Mutating an antibody Fv against a thioredoxin domain-containing protein

The target is a thioredoxin domain-containing protein from a marine sediment metagenome: MNFLQVIYFYQTGCPACEEIRPLLDKAVAHYAQCGVVVRYVDVHHEGLTADTMQVQETPTVIGTRNHSPVTRMIGAQNADQRLGQLFTELLSGGSCAVQPWRGDV

The starting Fv, with its heavy (H:) and light (L:) chains each numbered sequentially: VH: EVQLVESGGGLVQPGGSLRLSCAASGFTLSKYGMHWVRQAPGKGLEWVAGINTIDGYTYYADSVKGRFTISADTSKNTAYLQMNSLRAEDTAVYYCARPSWDERGFFSYWGQGTLVTVSS VL: DIQMTQSPSSLSASVGDRVTITCRASQFVNSNSLAWYQQKPGKAPKLLIYGASTLQSGVPSRFSGSGSGTDFTLTISSLQPEDFATYYCQQKYGGSRTFGQGTKVEIK

Co-folded model of the target and the binder:
């Protein structure tokens, strides 16, 4: 059984981070039955976590499988499509049969 | 002490290929990743490519996508830039540069550069 | 693509002068995604300022950065002979990075 996590790297006063947050929350909710959990990381308070994951800008979303990074989305451009791709990669090879998220429903 | 040393530059014909190396010391490449930045003679800086060595995620400027490939061998603490289908406008000094979060992912350490000349 | 345009392209100033260099982005740029570099002839660039306004370790306090959105400024409050160089701004977005075309500062 895989431990599936999405880690969202953000900072206060980041307009692109504010744009992504509601989209990410909806995508996580869509995949919640697959056991995907979300962790929010404020890079000002958890800089070491950002360094460990080689995060170089915010917003950044990283999908991990069993604590290993397998996919990332950097920045906010085309976030609907790119979040869908991130979850598809995160769930690849697993047993979850949830239909791919395609942005707002 | 952090050091970055580029090598592999030289003269190559248009359409040719060349592989650059960036040997890192004083830090572990698997912790930081690497980027390449070039500067055509008498011109400004142009970012070319980057790699996150923890998951192999790569980034490319539009001007080099499909022609250049960045890679890393963390066991040798070395990053590479494979340059294919070279054009005259690729003529430049090529620097490798290390990002870190302490500097918000900007480049605090640079090599001294290696010259690539693409000419008939 | 976010384009970064610097002004002026070059300038000459005397030691002790206040020098201001501007960088204009073609789109909104987060201040945390903007940096300034100094490059002397024949040398690799040196990071001066990151996050638009934070001085890199070892950079003299006469350098300062400011701005937000599309307009950013590098200021040298009292120009010194060692400040002869070309200055570049850089932004990052979506994994990509773009430098300005550079501003050459000459000391007279």

Every structure and binding outcome here is a computer prediction, with nothing measured in the lab.

What happens when H:Gly33Arg, H:Thr53Ser and L:Asn30Ser go into the starting design? Predicted binding is greatly reduced, and the mutant finds no reliable pose. Originally, H:Thr53 hydrogen-bonds to target Gln54, H:Gly33 lies just beside that residue, and L:Asn30 grazes target Cys14, Pro15 and Thr58. A long arginine may not fit where glycine stood, though any of the three mutations could be responsible.

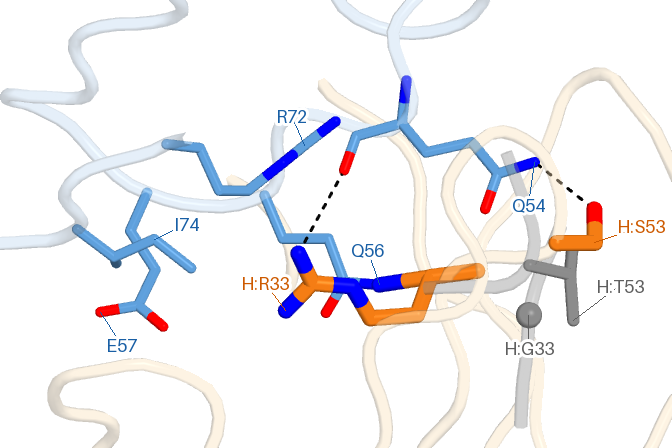
H:Gly33Arg and H:Thr53Ser near target Gln54, Gln56 and Arg72, with old side chains in gray, new ones in orange and target residues in blue. Each close-up shows one of several predicted models, with close polar atoms joined by dashes; the text follows the consensus of the predictions, so the two can differ.

How does the pair H:Tyr57Asp and H:Trp101Asp fare? The calculation strongly disfavors it and cannot place the antibody with confidence. H:Tyr57 normally rests on target Arg72 and Ile74, while H:Trp101, in CDR-H3, spreads across target Val43, Gly47, Ala50, Asp51, Val55, Gln56 and Glu57. Small, charged aspartates probably cannot replace these broad rings, and the one at H:101 would face acidic neighbors.

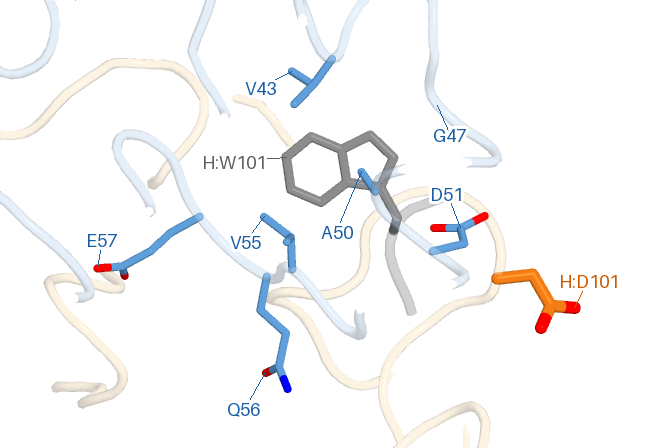
H:Trp101Asp laid onto the earlier pose, among target Val43, Ala50, Asp51, Val55 and Glu57.

What about L:Asn30Gly with L:Tyr93Met? Predicted affinity decreases sharply, leaving no dependable model of the complex. L:Tyr93, in CDR-L3, lies against target Gln77 and hydrogen-bonds to its backbone, whereas L:Asn30 only brushes the target. Methionine lacks the tyrosine hydroxyl and glycine may loosen CDR-L1, but their effects cannot be separated. The starting design still stands.

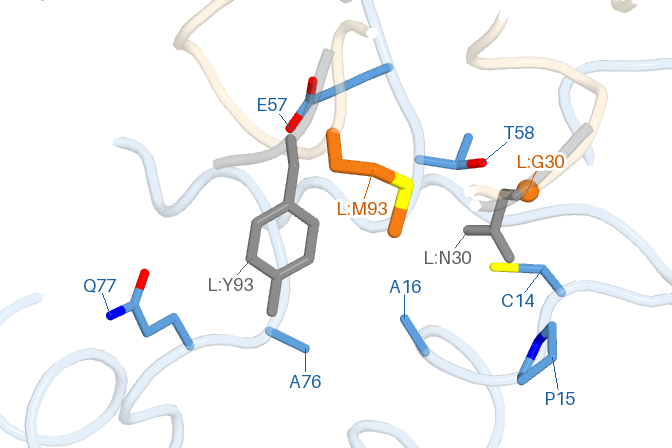
L:Tyr93Met and L:Asn30Gly laid onto the earlier pose, near target Cys14, Pro15, Thr58 and Gln77.

What do L:Asn32Phe and L:Tyr93Arg do together? The modelled interface improves, making this the best design so far. In CDR-L1, L:Asn32 had a hydrogen bond to target Gln11, and phenylalanine exchanges it for wider packing over target Gln11, Gly13 and Cys14. L:Arg93 gives up the tyrosine's hold on target Gln77 and only skims target Glu57, so that hold is evidently dispensable here. The new ring is a plausible source of the gain, although neither mutation is tested alone. Both carry forward.

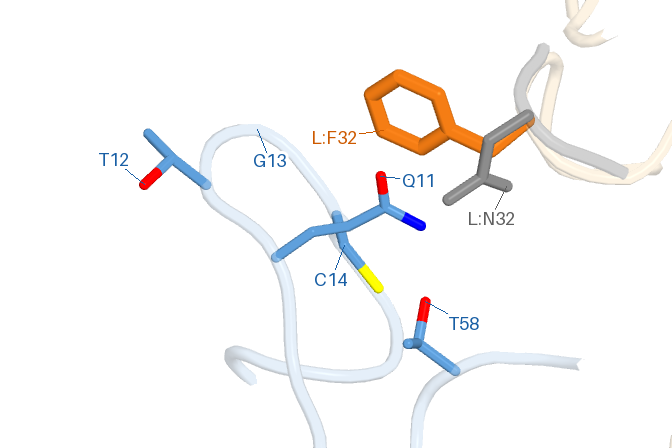
L:Asn32Phe beside target Gln11, Gly13 and Cys14.

Does adding H:Lys31Ser and H:Asp102Phe make a difference? Predicted binding is essentially unchanged, and the pair is not kept. Lysine and serine at H:31 both make only glancing contact with target Asp51 and Gln54. H:Asp102 sits close to the like charge of target Asp51, while phenylalanine removes that repulsion and packs on target Gly47, Leu48 and Asp51. This looks helpful, and the contacts do not explain why no gain follows.

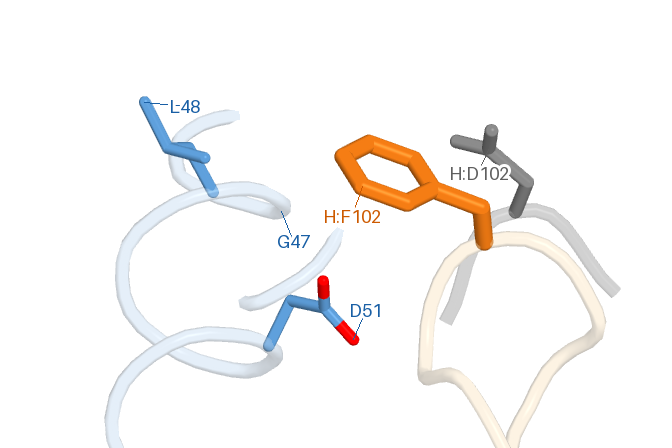
H:Asp102Phe next to target Gly47, Leu48 and Asp51.

What is the effect of H:Gly33Ala alone? The mutant is predicted to bind far more weakly and has no trustworthy pose. In the best design so far, this CDR-H1 glycine hydrogen-bonds through its backbone to target Gln54. Alanine adds only a methyl group, which suggests that, with the present neighbors, the fit is sensitive to very small changes.

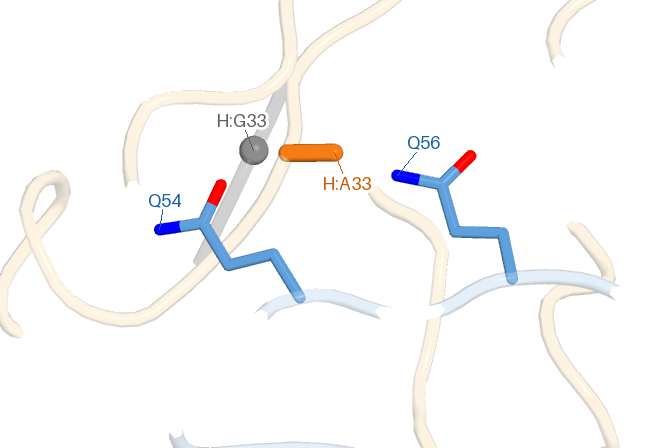
H:Gly33Ala laid onto the earlier pose, beside target Gln54 and Gln56.

Where does L:Arg97His lead? Predicted affinity decreases. The CDR-L3 arginine hydrogen-bonds to target Gln56, but histidine makes no stable contact with the target, and H:Trp101 also slips off target Gly47. Histidine can form hydrogen bonds too, so the likely problem is its shorter reach. The arginine stays.

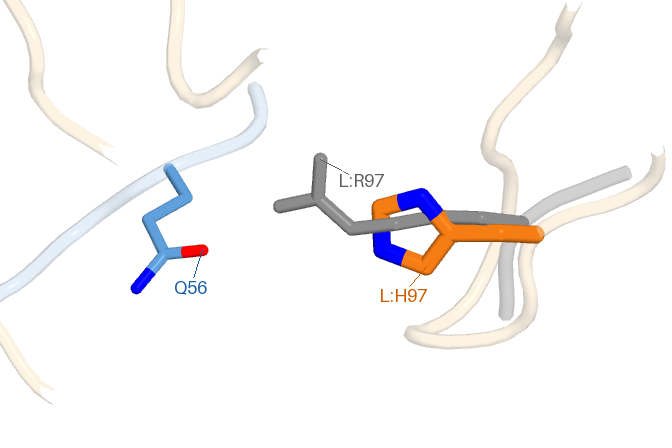
L:Arg97His near target Gln56.

How do H:Ile54Tyr and H:Trp101Asn work out? The modelled interface deteriorates. Tyrosine at H:54 keeps the isoleucine's packing on target Met53, Gln54 and Pro69 and extends it to target Thr52. H:Asn101 hydrogen-bonds to target Asp51 and to the backbone of target Ala50 and Val55, but abandons most of the surface that tryptophan covered. The new polar bonds probably fail to repay that lost packing, though the tyrosine may also contribute.

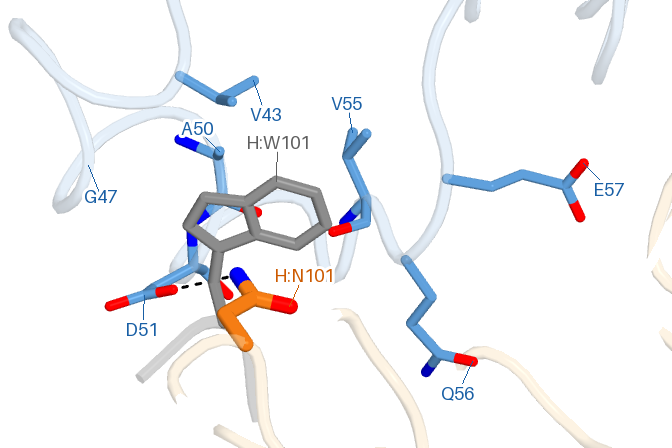
H:Trp101Asn among target Val43, Ala50, Asp51, Val55 and Gln56.

What does L:Lys92Asn do? Predicted binding is drastically reduced, with no convincing placement on the target. The lysine, in CDR-L3, hydrogen-bonds to the backbone of target Gln56, next to the acidic target Glu57. Asparagine is shorter and uncharged, so it may lose both the reach and the electrostatic attraction.

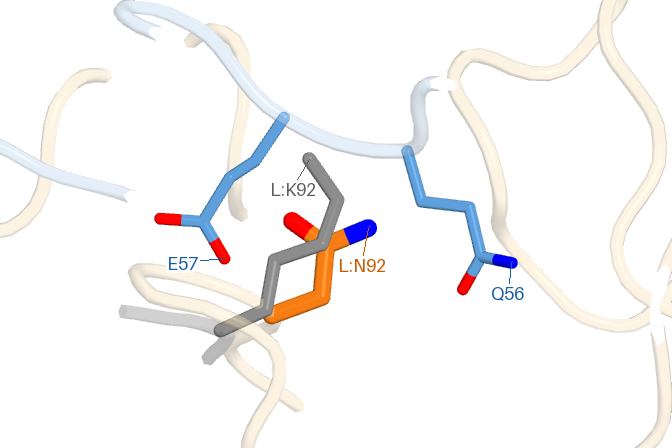
L:Lys92Asn laid onto the earlier pose, by target Gln56 and Glu57.

And H:Lys31Gln combined with H:Pro99Phe? This mutant is heavily disfavored by the calculation, and its pose is uncertain. The H:Lys31 side chain has little contact with the target, but H:Pro99 packs against target Gln56. Phenylalanine could crowd that glutamine and would remove proline's restraint on CDR-H3. That makes it the likelier cause, although the pairing leaves this unproven.

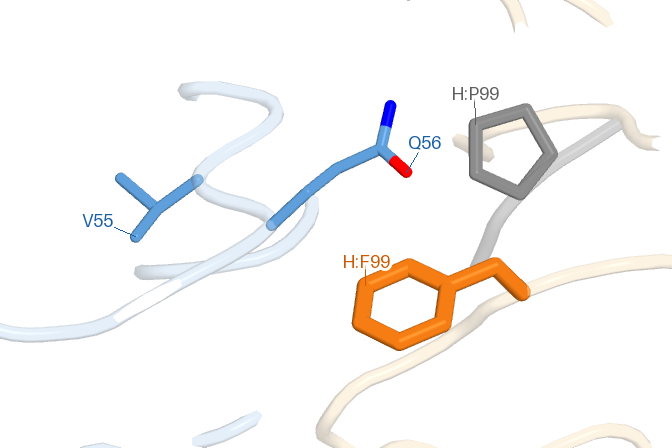
H:Pro99Phe beside target Val55 and Gln56.

How does L:Lys92Arg compare with the best design so far? Predicted affinity falls steeply, and no reliable complex emerges. Arginine preserves the positive charge, so charge alone is not enough. With asparagine also disfavored, the bond to the backbone of target Gln56 seems to depend on lysine's particular length and compact tip.

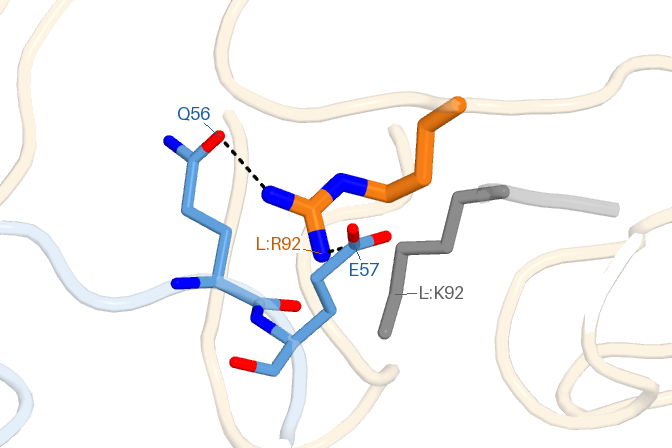
L:Lys92Arg near target Gln56 and Glu57.

What comes of H:Asn52Ile? The mutant is predicted to bind much more tightly and becomes the best design so far. This CDR-H2 asparagine hydrogen-bonded to target Gln56 in the starting design, but since the light-chain mutations it has only packed on target Gln54. Isoleucine packs on both target Gln54 and Arg72. Nearby, H:Tyr59 gains a hydrogen bond to target Gln56, while H:Asp102 is no longer close to target Asp51. The benefit belongs to this single mutation, probably because a branched hydrocarbon fits the carbon-rich stems of those target side chains better than an amide with no partner there.

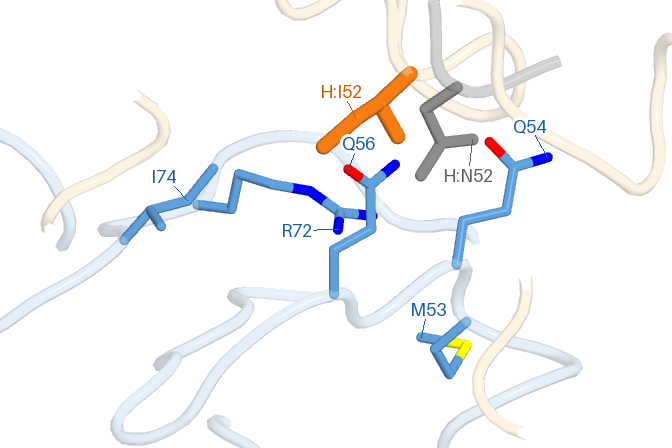
H:Asn52Ile among target Gln54, Gln56 and Arg72.

With that isoleucine in place, what does L:Gly94Leu bring? The modelled interface deteriorates badly. Leucine retains the glycine's backbone hydrogen bond to target Glu57 and adds packing on target Gln77. However, H:Tyr59 loses contact with target Ile74, and L:Lys92 no longer packs on target Glu57. The bulkier residue may shift CDR-L3 and its neighbors, costing more than its own new contact provides.

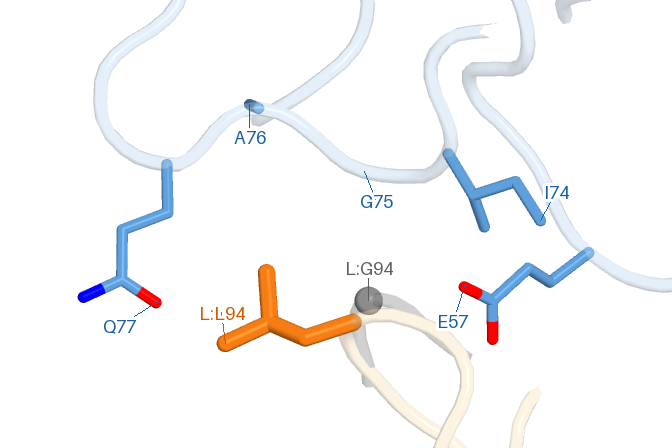
L:Gly94Leu near target Glu57, Ile74 and Gln77.

How does the trio H:Gly33Val, H:Ile52Leu and L:Arg93His perform? It is predicted to bind much more weakly. H:Val33 presses on target Gln54 and Gln56 but lacks the glycine's backbone hydrogen bond to target Gln54. H:Leu52 keeps the contact with target Arg72 and lets go of target Gln54, while L:His93, like the arginine, stays peripheral. A disturbed fit around target Gln54 is a reasonable inference, although other heavy-chain backbone bonds to it appear and no single mutation can be blamed.

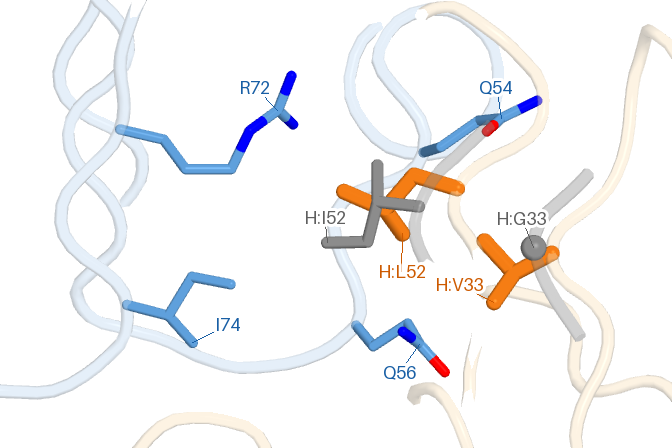
H:Ile52Leu and H:Gly33Val around target Gln54, Gln56 and Arg72.

What happens with H:Gly33Ala, H:Tyr59Phe and H:Asp102Phe together? Predicted affinity increases, and all three are carried forward in the best design so far. H:Ala33 keeps the backbone hydrogen bond to target Gln54. H:Phe59 loses the tyrosine's hydrogen bond to target Gln56 and most of its packing on target Ile74. H:Phe102 rests on target Asp51, where the aspartate had no lasting contact.

That added packing may help, but the credit cannot be divided. The same alanine was strongly disfavored on its own earlier, so its effect apparently depends on its surroundings, which now include H:Ile52 and the two new phenylalanines.

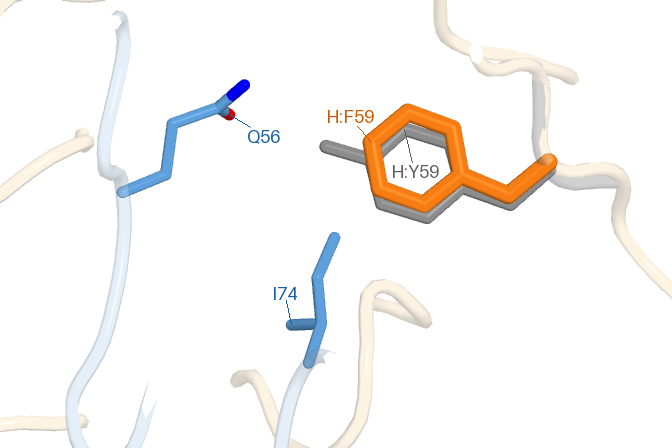
H:Tyr59Phe beside target Gln56 and Ile74.

What about H:Tyr32His, H:Asp55Tyr and L:Lys92Glu? Predicted binding is severely reduced, and the pose can no longer be trusted. H:Tyr32 only grazes target Asp51 and Gln54, but H:Asp55 packs on target Pro69 and forms a salt bridge with target Arg72, which tyrosine cannot do. Glutamate at L:92 removes the lysine that bonds to the backbone of target Gln56 and puts a negative charge near target Glu57. Either of those two changes could plausibly account for the drop.

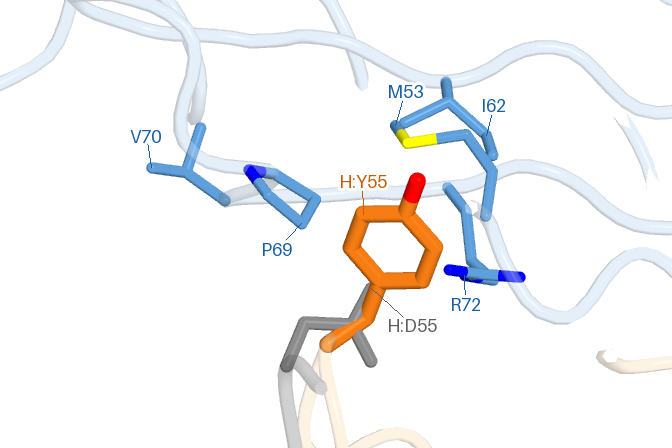
H:Asp55Tyr laid onto the earlier pose, near target Met53, Pro69 and Arg72.

The best design overall carries H:Gly33Ala, H:Asn52Ile, H:Tyr59Phe, H:Asp102Phe, L:Asn32Phe and L:Tyr93Arg. It has a confidently modelled interface and is predicted to bind far more tightly than the starting Fv.

Its sequence is: VH: EVQLVESGGGLVQPGGSLRLSCAASGFTLSKYAMHWVRQAPGKGLEWVAGIITIDGYTFYADSVKGRFTISADTSKNTAYLQMNSLRAEDTAVYYCARPSWFERGFFSYWGQGTLVTVSS VL: DIQMTQSPSSLSASVGDRVTITCRASQFVNSFSLAWYQQKPGKAPKLLIYGASTLQSGVPSRFSGSGSGTDFTLTISSLQPEDFATYYCQQKRGGSRTFGQGTKVEIK

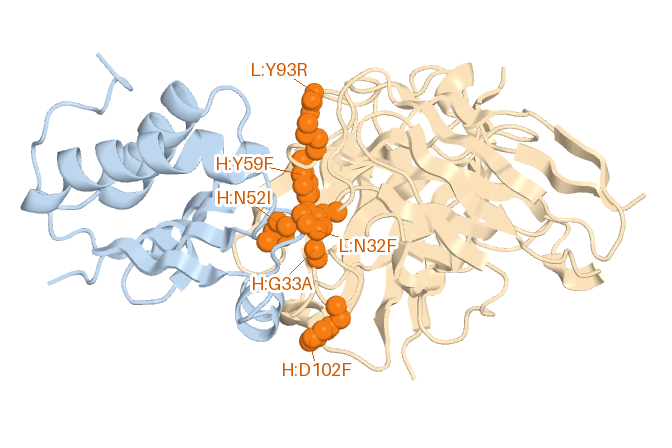
The whole final complex, with the target in pale blue, the binder in pale orange and the side chains that differ from the start as orange spheres.

The predictions favor a binder that grips the target loop from Gln54 to Glu57 with well-placed hydrogen bonds. Target Gln54 is held by H:Thr53 and the backbone of H:Ser30, H:Lys31 and H:Ala33. Target Gln56 takes bonds from H:His35, L:Lys92 and L:Arg97, with H:Pro99 packed against it, and target Glu57 meets the backbone of L:Gly94 and L:Gly95.

Around that polar center, the models favor close packing. The clearest gain comes from isoleucine at H:52, against target Gln54 and Arg72. Tryptophan at H:101 covers the patch around target Val43, Ala50 and Val55, while H:Ile54 and H:Tyr57 lie on target Pro69 and Ile74 respectively, and an acidic H:55 pairs with target Arg72. Phenylalanines at L:32 and H:102 sit on target Gln11 and Asp51, though each was favored only in combination.

The calculations argue against replacing L:Lys92, even with arginine, shortening L:Arg97, or adding bulk at L:94. Mutants with a small polar residue at H:101, a large ring at H:99 or anything bigger than alanine at H:33 are also disfavored, albeit alongside other mutations. Even alanine at H:33 appears to need the right neighbors.